Interviewer: The target is an aspartyl/asparaginyl/proline hydroxylase domain-containing protein from unclassified Verrucomicrobiota.

Target sequence: MSFLNSNAFTFLYPLEDYWKEIRAEYDAMASSSVKWQEPIHNGKWDVIGFRFLDQDLPENKLRAPITSAICDSIPGIHTYGFSIMKPGCEIHPHVGYSNKVLRGHLGLYSNPHSALKVGEDIRGWKEGEVFVFDDTTLHSAWNRGETTRVILLFDFDKS

Starting minibinder: RRRRRRVTKPKVKYSTVSTSTDTDGDKAKYHIEDDNLIIERSFSANGKIYRYEVILPLRRRRV

Computed backbone of the complex, before any changes:
């Protein structure tokens, strides 16, 4: 069900401490985004991947050294990248792949008309803030605003 | 009592090494030195080990 606070995961504090540097790396490589290939969205969800299911993507990582250094220091890190919801994006209800990981989001660009629903709880993003949730709970997301929502998305071991 | 300069902007260095059987790139460490956060990491891809060192001005949450 619920969203977890970053205070439970002190190893995530560098993400909030250096969020502006992470956002600057996104800004410099935003044109490298690709559409997310799973058919769980309406075609308006793009990503820039750095690590996916324990596989590094070195071309992208070399372009985002601060983001990569901080994320590679997260214990049990499996996946991370920028997740980009264009105006009008709908990500349909789905569940994640493993009950052994947690998912975190760091807000980089947001607007009040974008949100994530996890079970019955709904929240938006705030720039520079991290939250964590169990993505094996049914979840969906949308951006009904006029600006693009960008986050750093990351999956790490529960323990 | 010697002080090293706190950086005002991030400093980054990447290097590439040949394939190695050693574990010398595995040890992920970050530490604080003279008001800098220093992160040393490595990853393997395409038969190479990529090493990087990132030096950030230290920022801390208030307790």
């Amino acid at each position: 069900m619920s969203f977890l606070n970053s205070n439970a995961f002190t190893f995530l504090y560098p993400l909030e401490d250096y969020w502006k540097e992470i956002r600057a790396e996104y800004d410099a490589m935003a044109s490298s985004s690709v559409k997310w290939q799973e058919p769980i969205h309406n075609g308006k969800w793009d990503v820039i991947g750095f690590r996916f299911l324990d596989q590094d993507l070195p071309e992208n990582k070399l372009r985002a050294p601060i983001t990569s250094a901080i994320c590679d220091s997260i214990p049990g890190i499996h996946t991370y990248g920028f997740s980009i919801m264009k105006p009008g994006c709908e990500i349909h209800p789905h569940v994640g792949y493993s009950n052994k990981v947690l998912r975190g989001h760091l807000g980089l660009y947001s607007n009040p008309h974008s949100a994530l629903k996890v079970g019955e709880d709904i929240r938006g993003w705030k720039e520079g803030e991290v939250f964590v949730f169990d993505d094996t709970t049914l979840h969906s997301a949308w951006n009904r605003g006029e600006t693009t929502r960008v986050i750093l998305l990351f999956d790490f071991d529960k323990s | 009592r010697r002080r090293r300069r706190r950086v005002t902007k991030p400093k980054v260095k990447y290097s590439t090494v040949s394939t190695s059987t050693d574990t010398d790139g595995d040890k992920a460490k970050y530490h604080i030195e003279d008001d800098n956060l220093i992160i040393e990491r490595s990853f393997s891809a395409n038969g190479k080990i990529y090493r990087y060192e990132v030096i950030l001005p230290l920022r801390r949450r208030r307790v």

Designer: The structures and binding effects here are model predictions, so experiments might show something different.

Interviewer: How does V12I+L37I+R59K alter the way the binder recognises the target?

Designer: Predicted recognition worsens, so the starting sequence remains the working design. Binder V12 lies against target P65, and L37 against target Y18. Binder R59 hydrogen-bonds to the backbone at target D17 and Y18 and forms a salt bridge with E21. The mutant cannot be placed reliably, so the cause is unclear.

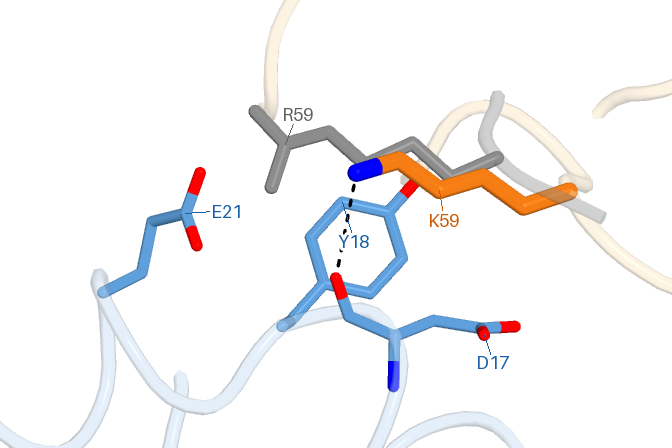
R59K near target D17, Y18 and E21, with the old side chain gray, the new one orange and target residues blue. These views use one predicted model apiece and draw its polar contacts as dashes; the text goes by what most predictions agree on, which may be fewer bonds.

Interviewer: Is L56A+L58V+R61A enhancing, neutral or detrimental for affinity?

Designer: Strongly detrimental, by prediction, and no dependable pose emerges. Binder L56 rests on target Y18 and I66, L58 grazes Y18, and R61 pairs with target E16. The alanines probably give up both hydrophobic contact and a salt bridge.

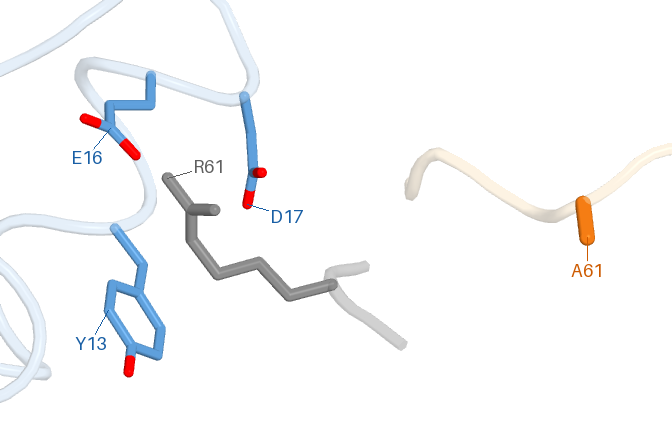
R61A laid onto the earlier pose, near target Y13, E16 and D17.

Interviewer: In a word or two, what does L37H+I39Q+L56H+R61E do to binding?

Designer: Steep predicted decline. Binder L37, I39 and L56 cover a largely nonpolar target patch of Y18, I66, A69 and I70. All become more polar, while R61E puts an acid where arginine paired with target E16. Either could hurt, though the mutant's placement is uncertain.

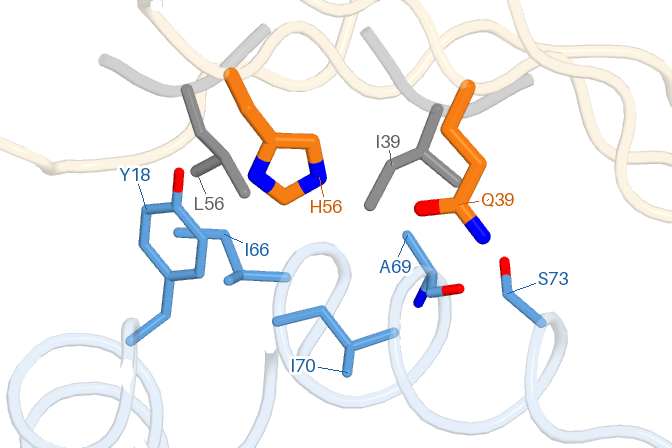
L56H and I39Q laid onto the earlier pose, near target Y18, I66, A69 and I70.

Interviewer: Evaluate N46M+R61Y: better binder, worse binder or equivalent?

Designer: A worse binder in the model, with no trustworthy pose. Binder loop residue N46 only brushes target P58, whereas R61 touches target Y13 and pairs with E16. Tyrosine cannot keep that salt bridge, which may contribute.

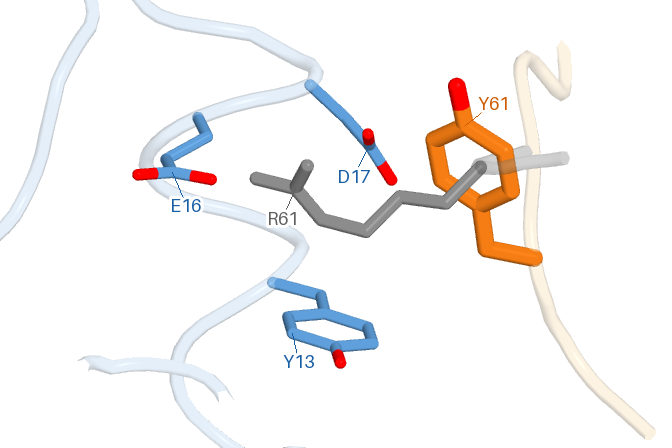
R61Y near target Y13, E16 and D17.

Interviewer: How does Y14M+A45Q+L58I affect recognition?

Designer: It is predicted to worsen. Binder Y14, in the first strand, lies over target L62 and P65, and A45, in the third, meets target P58. L58 is marginal. Glutamine may suit that proline's nonpolar ring poorly, but without a reliable pose this is a guess.

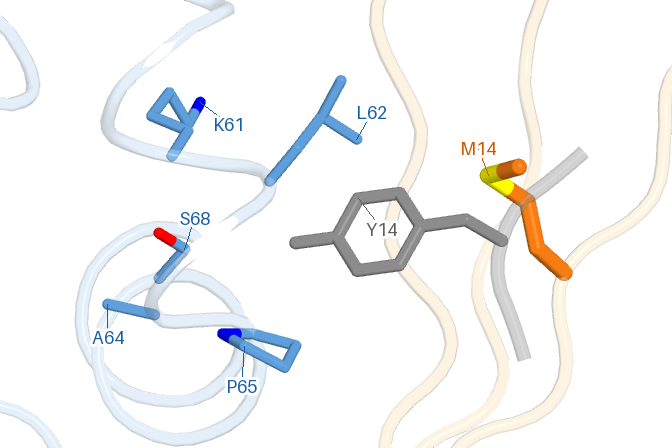
Y14M near target L62 and P65.

Interviewer: How would you classify the effect of Y14R+I39M on affinity?

Designer: About neutral in the prediction, so it isn't kept. Binder M39 covers target A69 and I70 as isoleucine did. R14 only skims target L62 and P65, while binder F43 picks up L62. The Y14 ring therefore seems dispensable here.

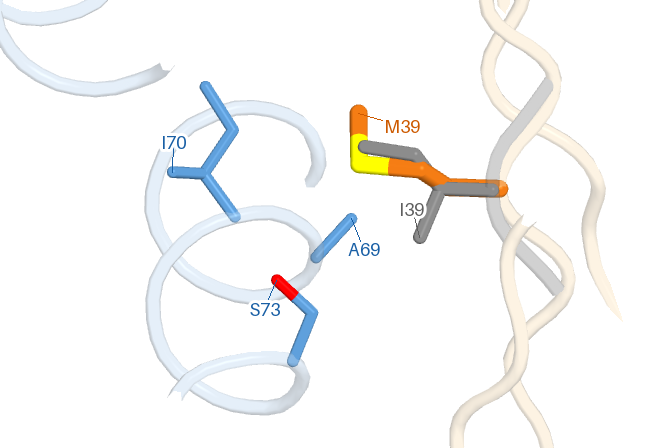
I39M near target A69, I70 and S73.

Interviewer: Briefly, what is the binding consequence of V12I+L37V+F43I+P57G?

Designer: Predicted decline, with the pose unresolved. Binder V12 and L37 touch target P65 and Y18, F43 lies against target D56, P58 and K61, and P57 makes a backbone hydrogen bond to target Y18. Glycine might loosen that end of the fourth strand, but no substitution is isolated.

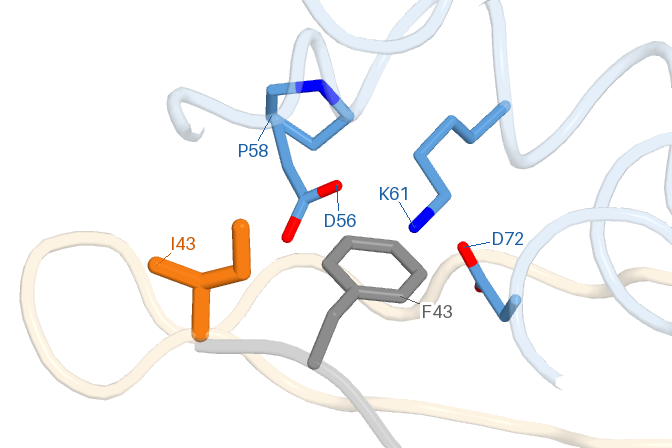
F43I laid onto the earlier pose, near target D56, P58 and K61.

Interviewer: Is Y30D+R41Q+R59L better, worse or equivalent?

Designer: A better binder by prediction, and it becomes the working design. In the third strand, binder R41 hydrogen-bonded to the backbone of target D72. Q41 bonds to D72 and the S68 backbone and touches A69, so a shorter, neutral side chain may fit this helix better. Binder L59 keeps contact with target D17 and Y18 without arginine's polar bonds, and D30 hardly reaches target S73, where tyrosine rested. The three share the credit.

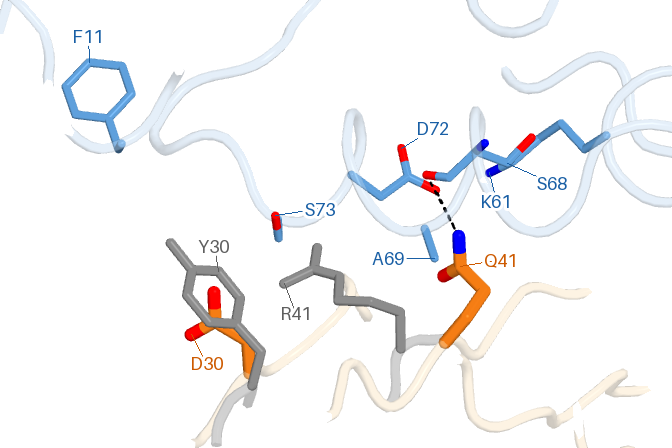
R41Q and Y30D near target S68, A69, D72 and S73.

Interviewer: What does Q41M+N46K do to recognition?

Designer: Predicted recognition is essentially unchanged, and the working design stays. Binder M41 touches target S68, A69 and D72 without glutamine's hydrogen bonds. K46 adds a salt bridge to target E59 where asparagine had no steady partner. The changes may offset each other, or both may matter little.

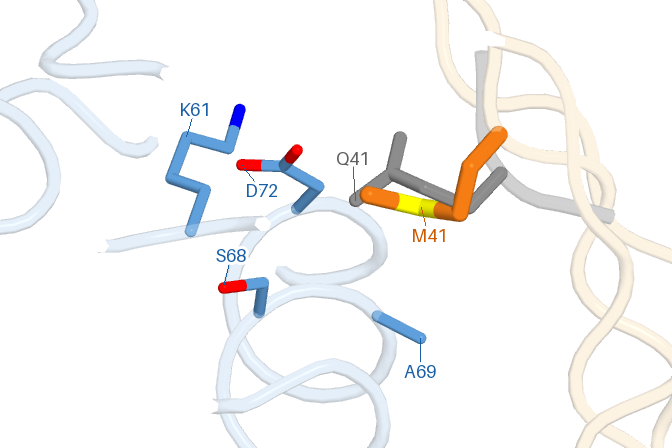
Q41M near target S68, A69 and D72.

Interviewer: Enhancing, neutral or detrimental for Y50R+P57I?

Designer: Severely detrimental to modelled affinity, with no credible placement. Binder Y50 covers target L62, and P57 both touches and hydrogen-bonds to target Y18. Arginine puts charge by a leucine, while isoleucine removes proline's backbone constraint. Either might disrupt the fourth strand's fit.

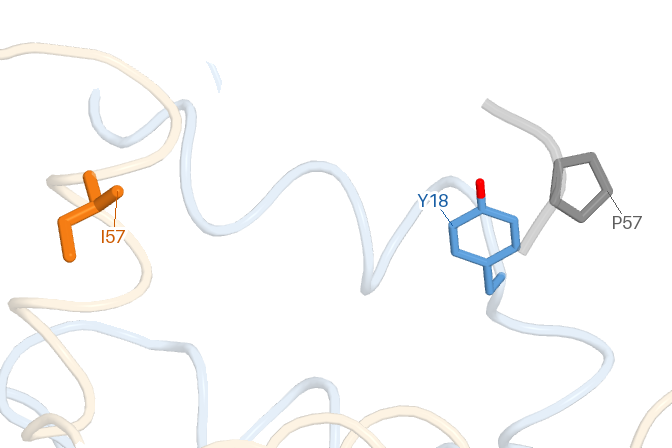
P57I laid onto the earlier pose, near target Y18.

Interviewer: Can you sum up the effect of Y14V+F43Y+L59R+R60K on binding?

Designer: Predicted decline. Binder position 14 stays marginal, and R59 regains its salt bridge with target E21. However, R60 touched target Y13 and paired with E16 and D17, whereas K60 holds none of them. Binder Y43 meets target D56 and K61 but loses phenylalanine's contacts with P58 and L62. Those losses plausibly outweigh the gain.

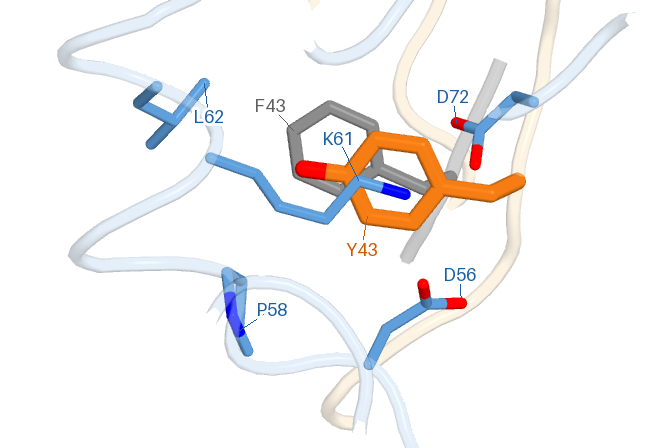
F43Y near target D56, P58, K61 and L62.

Interviewer: How does V12I+G25S+A28T+Q41M rate as a binder?

Designer: Better, by prediction, so this is now the working design. Binder I12 keeps valine's contacts with target P65 and I66, and loop position 25 stays off the target. T28 retains target D72 but loses S73, while M41 lies on target S68 and A69 without hydrogen bonds. Binder P10 also regains target I66. These shifts don't clearly explain the gain, and V12I and Q41M have both appeared in mutants that didn't improve.

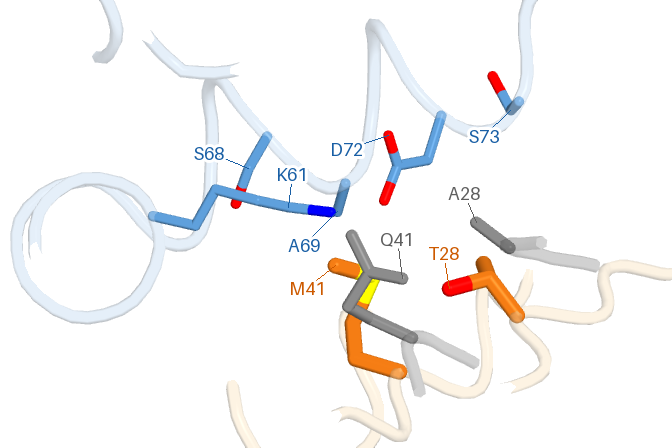
Q41M and A28T near target S68, A69, D72 and S73.

Interviewer: How does recognition respond to L37R+Y52N+R60I+V63P?

Designer: It worsens sharply in the model, and the pose becomes unreliable. Binder L37 and V63 are peripheral, but Y52 rests on target P65, and R60 bonds to the backbone of target Y13 and pairs with E16 and D17. Losing the ring, the charge or both is the likely cost.

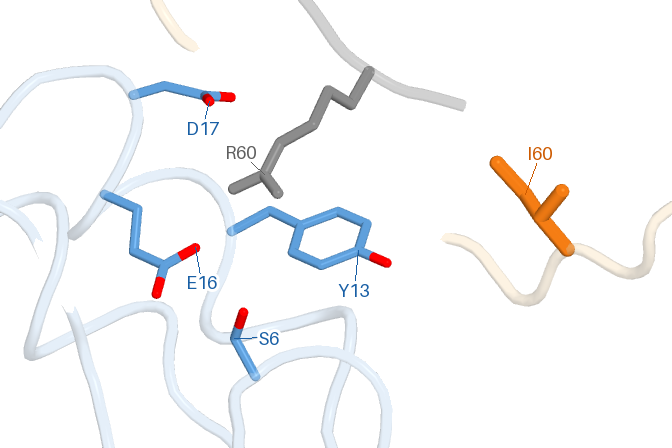
R60I laid onto the earlier pose, near target Y13, E16 and D17.

Interviewer: Which affinity class fits A45Y+Y50W+L56K?

Designer: Heavily detrimental, as computed, with no convincing pose. Larger rings at binder 45 and 50 may crowd target P58 and L62. Lysine brings charge to where binder L56 meets target Y18 and I70. Every mutant so far that replaces L56 fares far worse, though always with other substitutions.

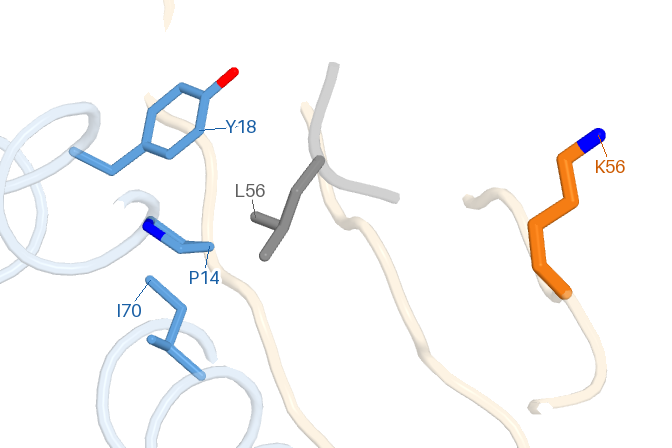
L56K laid onto the earlier pose, near target P14, Y18 and I70.

Interviewer: What follows for binding from V7S+A45I?

Designer: Improvement, as predicted, and it becomes the working design. Binder A45 reached only target P58, while I45 also reaches E59 and L62. A hydrogen bond from binder N46 to target E59 is lost. Position 7 has no steady contact either way, so fuller nonpolar contact at 45 is the likelier explanation, though it isn't isolated.

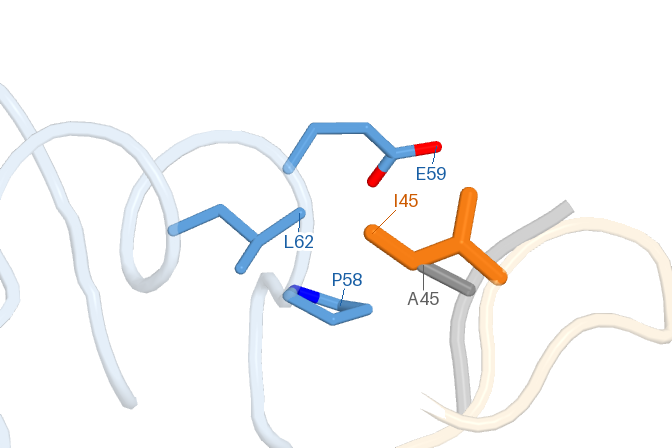
A45I near target P58, E59 and L62.

Interviewer: Better, worse or equivalent for D30N+I45V+L59F?

Designer: A worse binder in the prediction. Binder N30 moves onto target S73, and F59 keeps leucine's contacts with target D17 and Y18. The shorter V45 retains target P58 and E59 but loses L62. That fits the idea that reach matters at 45, although binder Y52 gains contact with L62.

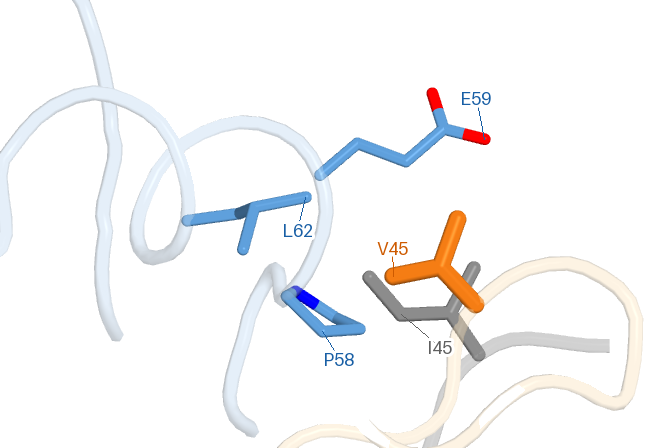
I45V near target P58, E59 and L62.

Interviewer: How does K9Y+Y14W+F43Y change recognition?

Designer: Predicted recognition worsens. Binder positions 9 and 14 had no steady contacts, and now Y9 grazes target E21 and W14 reaches target L62. Binder Y43 keeps phenylalanine's partners, target P58, K61 and L62. The contacts don't explain the decline, though both mutants containing F43Y fare worse.

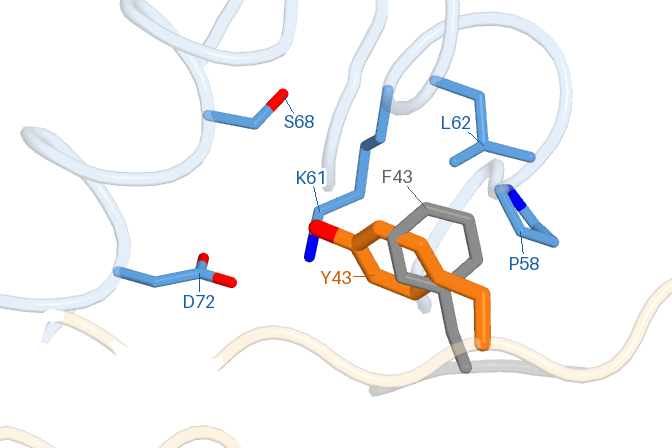
F43Y near target P58, K61 and L62.

Interviewer: And is I39V+F43L enhancing, neutral or detrimental?

Designer: Enhancing for predicted affinity, so both substitutions are kept. Binder V39 still touches target A69, and L43 still meets target P58, K61 and L62. Smaller hydrophobic side chains may let the third strand sit more comfortably, but the unchanged partners don't establish that, and the earlier mutant containing F43I declined.

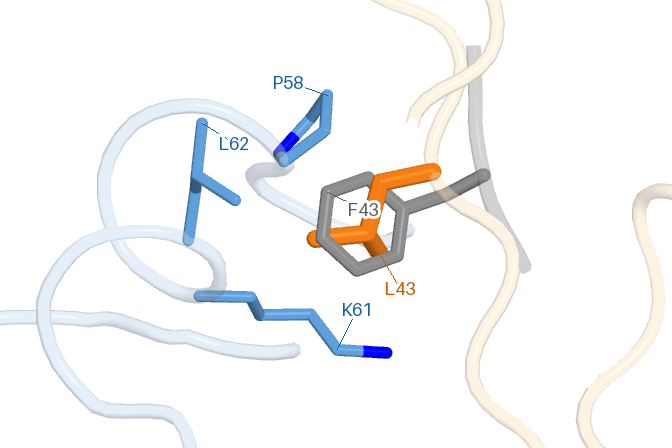
F43L near target P58, K61 and L62.

Interviewer: Which design comes out best overall?

Designer: That one, which is predicted to bind far better than the start, with a confidently modelled interface. It carries V7S+V12I+G25S+A28T+Y30D+I39V+R41M+F43L+A45I+R59L.

Final sequence: RRRRRRSTKPKIKYSTVSTSTDTDSDKTKDHIEDDNLIVEMSLSINGKIYRYEVILPLLRRRV

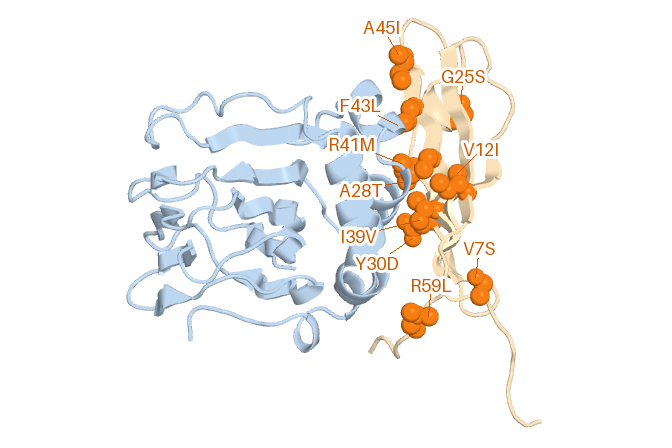
The final complex, with the target pale blue, the binder pale orange and side chains that differ from the start as orange spheres.

Interviewer: What does this target want from a binder?

Designer: The predictions favor a mostly hydrophobic sheet laid against the target's helices. At one end, binder L43 and I45 cover target P58 and L62, with Y50 also on L62. Medium-sized aliphatic side chains appear to suit 43 and 45, although shape may matter too. In the middle, binder I12 and Y52 meet target P65, while V39, M41 and V54 gather around target A69. Position 41 accepts glutamine or methionine, and binder T28 hydrogen-bonds to target D72.

At the other end, the predictions favor leucine at binder 56 against target Y18 and I70, with P57 hydrogen-bonding to Y18 and P10 and L59 also touching it. They favor arginine at binder 60, facing the target's acidic E16 and D17.

They disfavor tiny or polar residues at 56, replacing P57, Y50 or Y52, tyrosine at 43 or 45, and even lysine at 60. Those warnings all come from combined substitutions, so each is tentative. An added salt bridge or contact does not by itself guarantee better predicted binding.